Mutating an antibody Fv against the acid stress chaperone HdeA

The target, HdeA from Morganellaceae: MNKALFAGIITMSLMATSAFATTDTKPVSQWKCEDFLVIDDNFYPTAIGAAEIVTQKGKVEDSTLNISGIETATPLIVDACKKAPKESFIQKVEEYLKKW

The starting antibody Fv: VH: QVQLVQSGAEVKKPGASVKVSCKASGYTFSRASISWVRQAPGQGIEWMGWIIDSLGQTNYAQKVQGRVTMTTDRSTSTAYMDLRSLRSDDTAVYYCARRGSLLDDDPSGADGMDVWGQGTTVTVSS VL: DVVMTQSPLSLPVTLGQPASISCRSSQSLLSVLGIDRLNWFQQRPGQSPRRLIYKASNRDSGVPDRFSGSGSGTDFTLKISRVEAEDVGFYYCMQTVQNPYTFGGGTKVEIK

Backbone model:
Amino acid sequence: MNKALFAGIITMSLMATSAFATTDTKPVSQWKCEDFLVIDDNFYPTAIGAAEIVTQKGKVEDSTLNISGIETATPLIVDACKKAPKESFIQKVEEYLKKW
Amino acid sequence: QVQLVQSGAEVKKPGASVKVSCKASGYTFSRASISWVRQAPGQGIEWMGWIIDSLGQTNYAQKVQGRVTMTTDRSTSTAYMDLRSLRSDDTAVYYCARRGSLLDDDPSGADGMDVWGQGTTVTVSS
Amino acid sequence: DVVMTQSPLSLPVTLGQPASISCRSSQSLLSVLGIDRLNWFQQRPGQSPRRLIYKASNRDSGVPDRFSGSGSGTDFTLKISRVEAEDVGFYYCMQTVQNPYTFGGGTKVEIK
């Protein structure tokens, strides 16, 4: 995360130079299961829905949500994440929502 | 043993800022969030906000929105609460409290405030 | 905001007798996972709060079994089956079902 000089990484950081304030938040595509588990559980379906959209290809405005599948799979995804805290959250969501 | 140790008491004048530290030990800092609350003399407890270090996210109570910044330093496992533009009604004991994740085989899981710091008295007087 | 109303505000109790504290919320505290997000805290004189009960009825580790929580939705109760001298202090309920998290006004327990 460094810094004023941006040595070999500078070109990459300079391309995102306005990002310090707006990109400190971890993108959901980079969440591990342990990241998901730390949020308030009332937001678990919301996070799962967001992950579902991230896994879909094509235009974001064409994305869909599997409402009943999210509701059914939420406790299952929570349990799976407890067992595999270092694994990708969006991969876990994709795996479990395909069953519905 | 899970422990939160806060910085010492502060006396401030109106208009100043205060930064309270909360050093955590005994657990994986990135697997929990820290809430900040305060308790004015003879009053109940008021929630100020939380910070989730691993996600880089905060949520502030409306009453302090715009005057508060909550941060962490993962290398020292320390959370900070910076309250600016202090007023006399900011006089209170400030507490940090942990909210653990479901990961630690902790049945309290994502429910709030299982471990509290000892409190930091902030007095705002002219 | 969810308003948390505790009663009574002051509770003088004879040693060895039961005590009961009520907490009512302006909205249901059931989360999307079906969990009542209601916590009870004890604050002894001069100390920081200590959690006693989480998820309405679950006792924290190290909390004596004379403390129990019950209720669901909007009405919750903390009971002390036999009050001991060390139970003197303030008791607060708190909800974590939505931001901002809110506390009840507190109940002062004292030995009469």

The modelled site centred on the target's acidic stretch from E34 to P45. VH reached T25, K26, W31 and E34 through D40, while VL gathered around D40, D41, N42 and Y44. Antibody residues are marked VH or VL and numbered sequentially along each chain; unmarked residues are the target's.

All structures and outcomes were computed, with no experimental confirmation. Each step mutated the best design so far, called the parent.

Step 1 combined VH I52T, L55D, G56A and S101F. VH I52 and S101 had rested on V38, VH G56 had hydrogen-bonded to T25, and VH L55 had touched W31, D35 and V38 while pairing backbones with K26. The predicted effect on binding was strongly unfavorable. No reliable pose emerged; aspartate plausibly suited neither greasy W31 nor acidic D35.

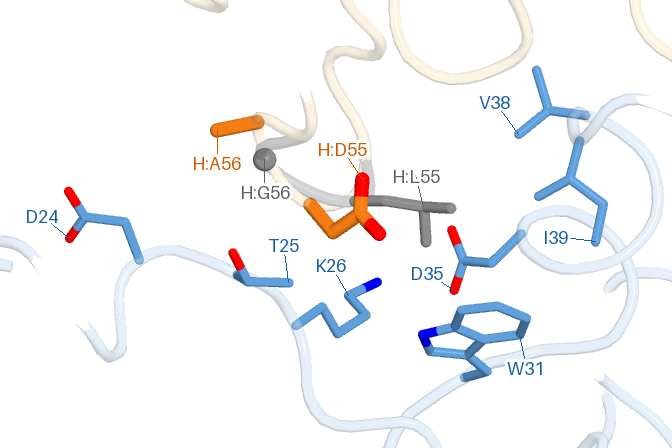
VH L55D and G56A overlaid on the parent's pose near T25, W31 and D35, with old side chains gray, new ones orange and target residues blue. Dashes in these pictures mark polar contacts in a single prediction; the text counts only contacts that most of the models share.

Step 2 made VH L55Y and G56M, where the backbone had bonded to K26 and T25. The model suggested that they greatly hindered recognition. It could not place the antibody confidently, perhaps because larger side chains crowded this close approach.

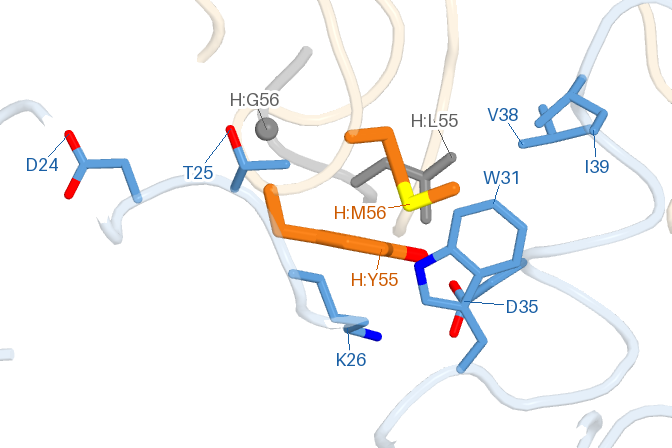
VH L55Y and G56M on the parent's pose near T25, K26 and W31.

Step 3 paired VH L55Y with VH L103V, replacing the leucine on W31 and another on E34, L37 and P85. Versus the parent, predicted binding was far worse. The pose was again uncertain, so keeping VH G56 was not enough.

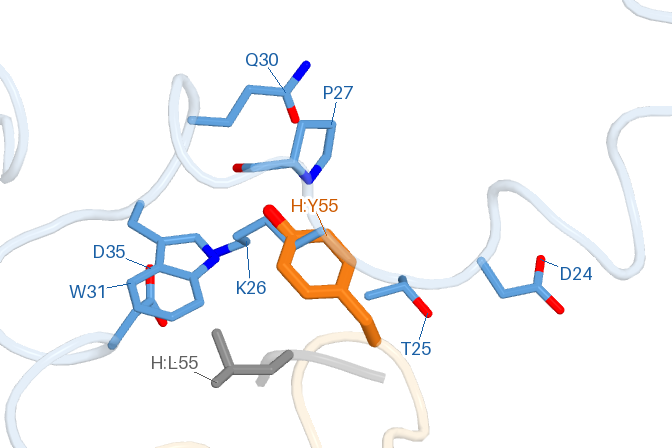
VH L55Y on the parent's pose near K26, W31 and D35.

Step 4 tried VH A32S and L55P with VL I35V and Y101F. VH A32 and VL I35 had only grazed the target, whereas VH L55 had bonded to K26 and VL Y101 to D40. This variant was a much weaker predicted binder, without a dependable pose. Proline lacks a backbone NH and phenylalanine a hydroxyl, so both bonds may have suffered.

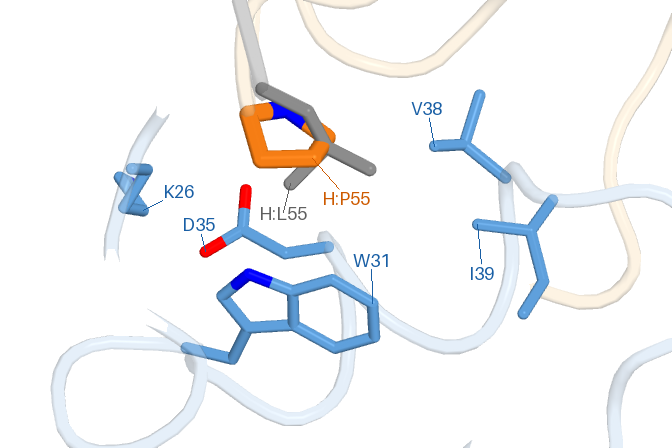
VH L55P on the parent's pose near K26, W31 and V38.

Step 5 introduced VH S101V and A110R with VL L33R and N99H. VH S101 had touched V38, VL L33 had lain against D41 and Y44, and the others had little or no contact. The variant was expected to bind far less strongly. No clear pose was available to explain why.

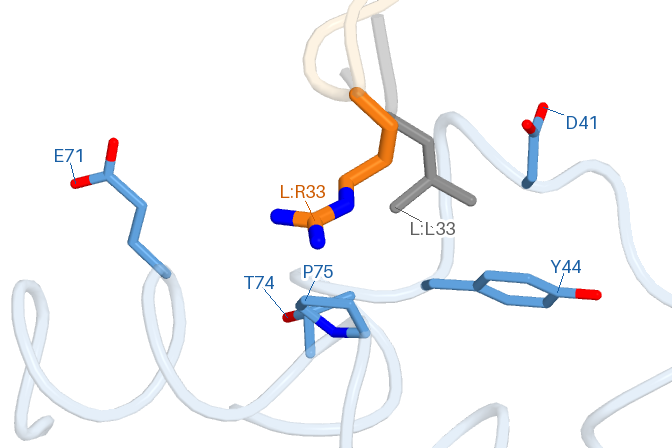
VL L33R on the parent's pose near D41 and Y44.

Step 6 made VH R31Y, I52V and S54L with VL V97T. In order, the old residues had salt-bridged E34, touched V38 and I39, bonded to D35, and bonded to N42. Carrying these mutations, the antibody was impaired in predicted binding. VH Y31 hydrogen-bonded to E34 and VH L54 met E34 and V38, but VH V52 missed I39 and the backbone bonds to T25 and K26 vanished, possibly the greater cost.

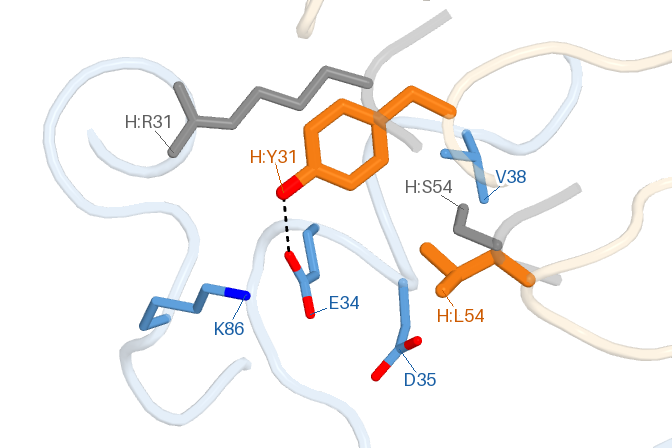
VH R31Y and S54L with E34, D35 and V38.

Step 7 combined VH Q57L and L102R, whose old side chains had rested on T25 and on Y44 and K82, respectively. The predicted effect was favorable, and this became the parent. VH L57 still touched T25, while VH R102 lay along L37 and Y44, hydrogen-bonding to Y44 and the backbone of L37 and I39. Arginine's long reach and multiple donors probably helped, though neither mutation was tested alone.

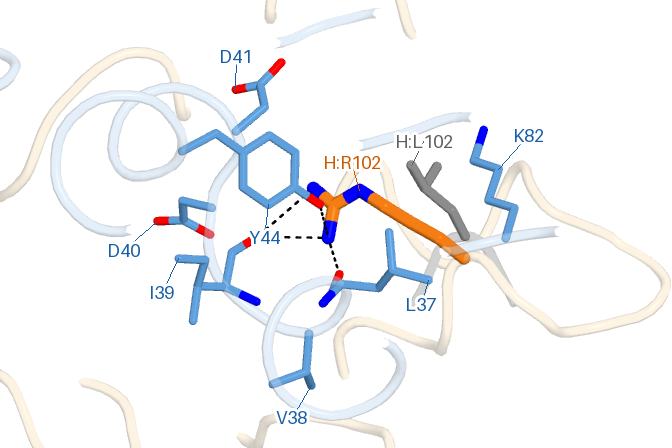
VH L102R with L37, I39 and Y44, the old antibody overlaid on the new pose.

Step 8 tried VH L57A and T58S; only the leucine had steadily touched the target, at T25. The model suggested that recognition was about the same, and the parent stayed. Neither new residue made steady contact, so that side-chain packing on T25 seemed dispensable.

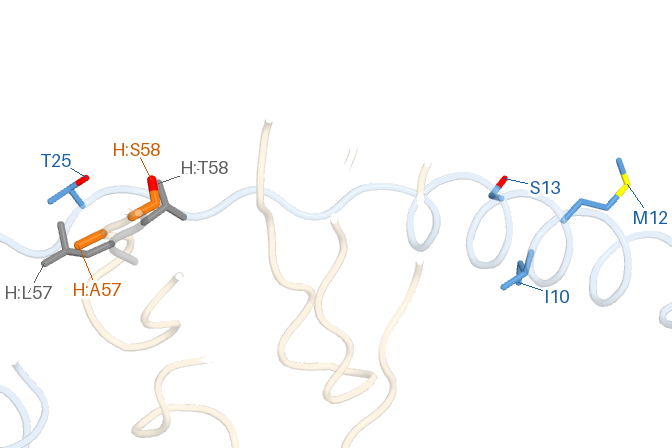
VH L57A and T58S near M12 and T25.

Step 9 made VH L55S, G56R and R99D with VL L33I. VH L55 and G56 had lain by K26 and T25, VH R99 had bonded to V38's backbone and salt-bridged D40, and VL L33 had covered D41, Y44 and P75. Against the parent, modelled binding was far worse, with no trustworthy pose. Repulsion between VH D99 and D40 was one likely contributor.

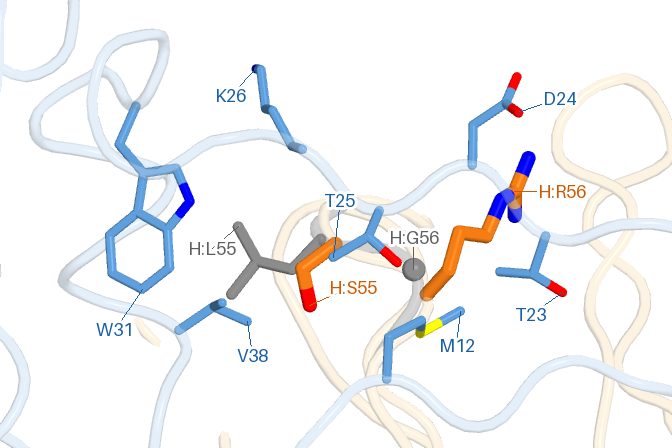
VH L55S and G56R on the parent's pose near T25, K26 and W31.

Step 10 paired VH S54A, at a residue then only brushing the target, with VH R99S, at D40's salt-bridge partner. The variant was a weaker predicted binder. In a different pose, VH A54 touched W31 and VH S99 hydrogen-bonded to D40, probably a poor substitute for a positive charge.

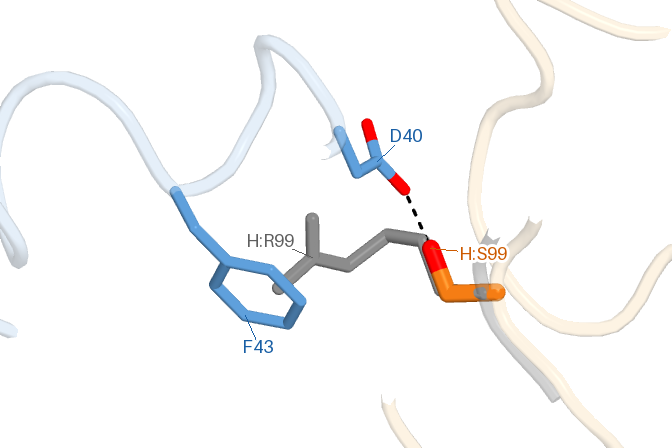
VH R99S with D40 and F43, the old antibody overlaid on the new pose.

Step 11 introduced VH G56D and R102K with VL L33W and Y101K. The old residues had, in order, skirted T25, bonded to L37, I39 and Y44, covered D41, Y44 and P75, and bonded to D40. The variant was expected to bind much less strongly. VH K102 salt-bridged D41 and VL K101 did likewise with D40, but the pose shifted and VH R99 lost its bridge. Added charge pairs apparently could not replace the original arrangement.

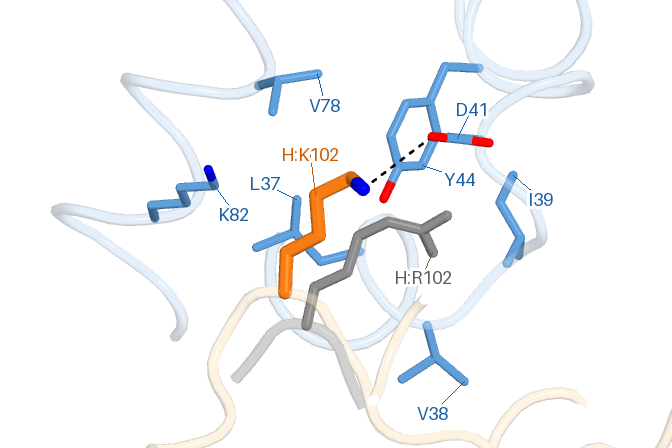
VH R102K with L37, D41 and Y44.

Step 12 combined VH L55D, at the leucine on K26, W31 and D35, with VH N59L, which had no steady contact. With them, predicted binding was severely impaired and the pose unresolved. This pointed more directly to the loss of that leucine.

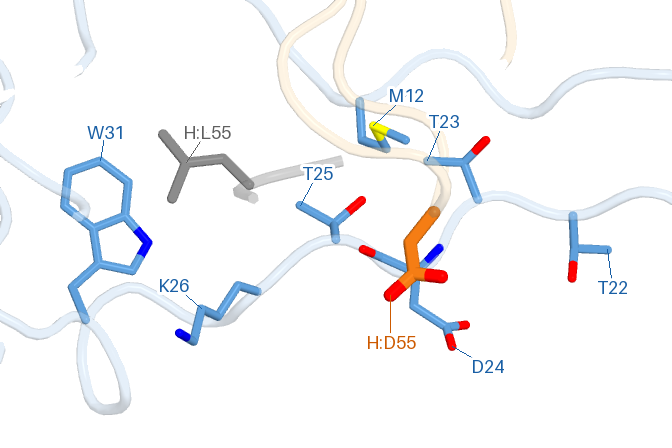
VH L55D on the parent's pose near K26 and W31.

Step 13 tried VH I52V and L57I with VL L33A and N99S. These positions had touched V38 and I39, T25, the Y44 patch and, faintly, D40. The predicted effect was strongly unfavorable. The pose shifted, VH V52 lost I39, VH I57 lost T25, and VL A33 merely grazed D41, suggesting too little hydrophobic contact remained.

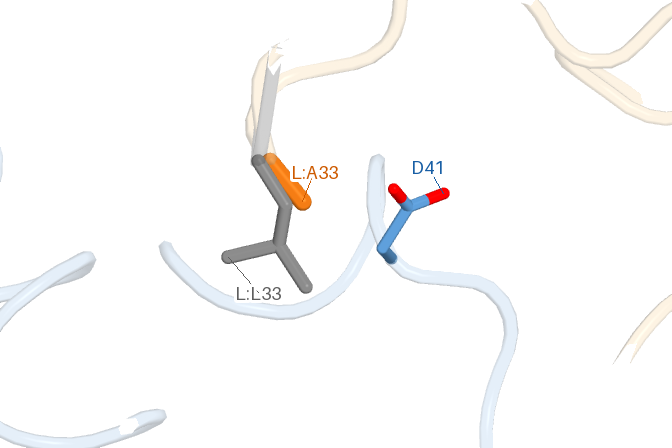
VL L33A with D41, the old antibody overlaid on the new pose.

Step 14 made VH S101T and A110K with VL R37K and D60E. Only VL R37 had a steady contact, a salt bridge to D41. The model suggested enhanced recognition, and this became the parent. VH K110 salt-bridged D41 and bonded to I39's backbone, VL K37 kept its bridge, and the other two made no steady contact. The extra charge at D41 plausibly helped, even as VH R31 let go of E34, but no mutation was isolated.

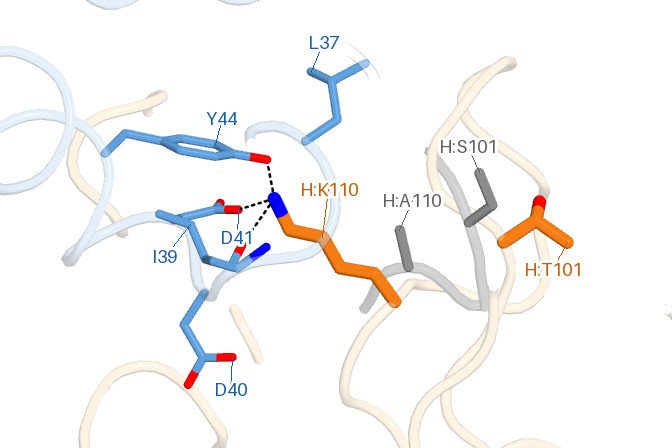
VH A110K and S101T with I39, D40 and D41.

Step 15 paired VH S54R, at a marginal contact, with VH R99F, at the arginine holding V38 and D40. Compared with the parent, computed binding was far worse. VH R54 salt-bridged E34 and D35, but VH F99 hardly reached D40 and VL V32 lost N42. Positive charge seemed more valuable at D40.

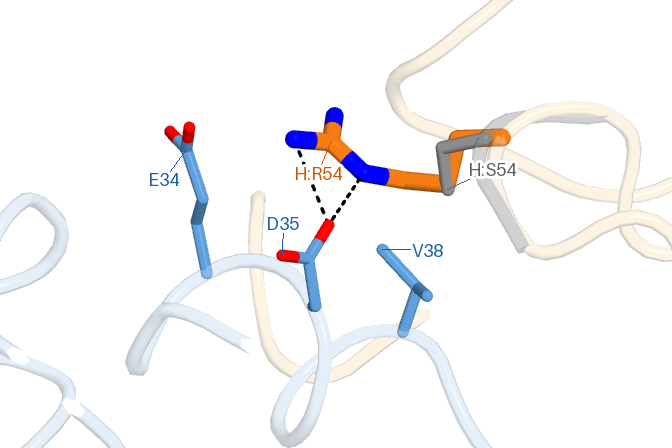
VH S54R with E34, D35 and V38.

Step 16 introduced VH R31Y, G56S and D105T with VL V32S. VH G56 had bonded to T25 and VL V32 had held N42 and P45, while the others touched little or nothing. The variant was a much weaker predicted binder, with no convincing pose. As in earlier steps, the VH loop may have needed glycine's small size or flexibility.

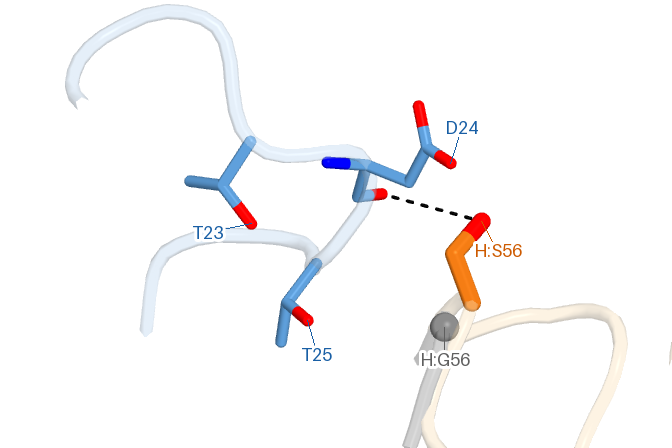
VH G56S with T23, D24 and T25.

Step 17 combined VH L103W and VL N99D, where leucine had touched E34 and P85 and asparagine had bonded to D40. The variant was expected to bind far less strongly. The pose shifted, VH W103 settled on L37 and K82, and VL D99 sat near the like-charged D40. Bulk, repulsion or both could have been responsible.

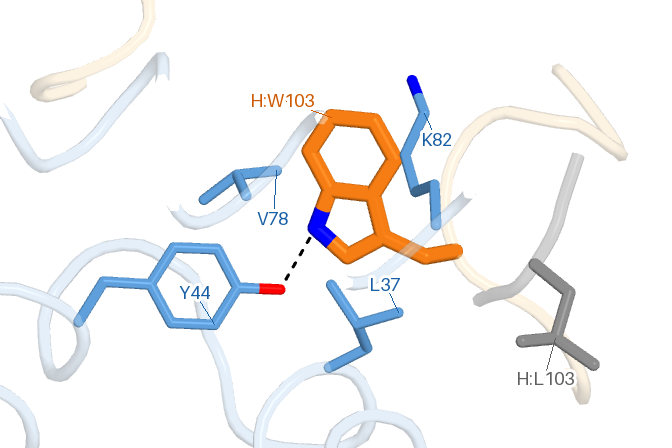
VH L103W with L37 and K82, the old antibody overlaid on the new pose.

Step 18 tried VH R31D and D105S with VL S31V and I35P. Only VL S31 had a firm contact, hydrogen-bonding to D41. Carrying these, the antibody was greatly impaired in predicted binding, and its pose was uncertain. Valine could not supply serine's hydroxyl, and proline may have distorted the loop.

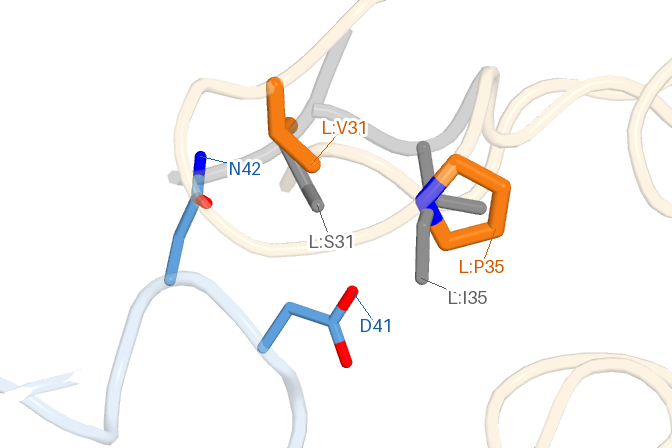
VL S31V and I35P on the parent's pose near D41 and N42.

The best design came from step 14, carrying VH Q57L, S101T, L102R and A110K with VL R37K and D60E. It had a confidently modelled interface and far better predicted binding than the start.

Its sequence: VH: QVQLVQSGAEVKKPGASVKVSCKASGYTFSRASISWVRQAPGQGIEWMGWIIDSLGLTNYAQKVQGRVTMTTDRSTSTAYMDLRSLRSDDTAVYYCARRGTRLDDDPSGKDGMDVWGQGTTVTVSS VL: DVVMTQSPLSLPVTLGQPASISCRSSQSLLSVLGIDKLNWFQQRPGQSPRRLIYKASNRESGVPDRFSGSGSGTDFTLKISRVEAEDVGFYYCMQTVQNPYTFGGGTKVEIK

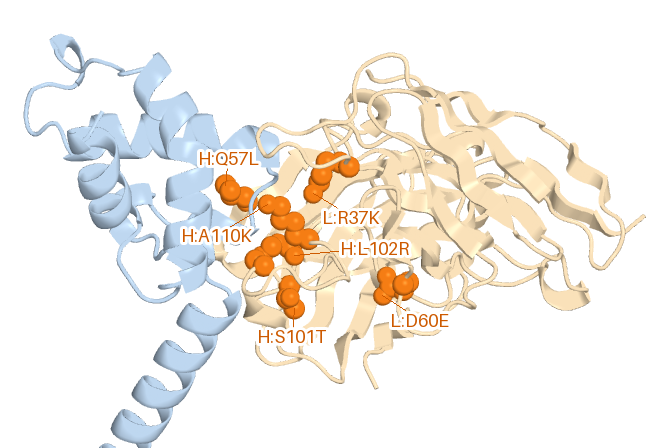
The final complex, target pale blue and antibody pale orange, with mutated side chains as orange spheres.

The predictions favored positive charges and hydrogen-bond donors around the target's acidic pair: VH R99 and VL N99 and Y101 at D40, and VH K110 and VL K37 and S31 at D41. Around these they favored moderately sized hydrophobic residues, with VH L55 on W31, VH I52 on V38 and I39, VH L103 on P85, and VL L33 on Y44, P75 and V78. VH R102 lay on L37, and backbone bonds held T25 and K26 through VH G56 and L55, and N42 through VL V32 and V97.

The predictions argued against replacing VH L55, G56 or R99 or VL L33, putting acids beside D40, or gaining salt bridges at the expense of established contacts. Because mutations always came in groups, these preferences remained inferences.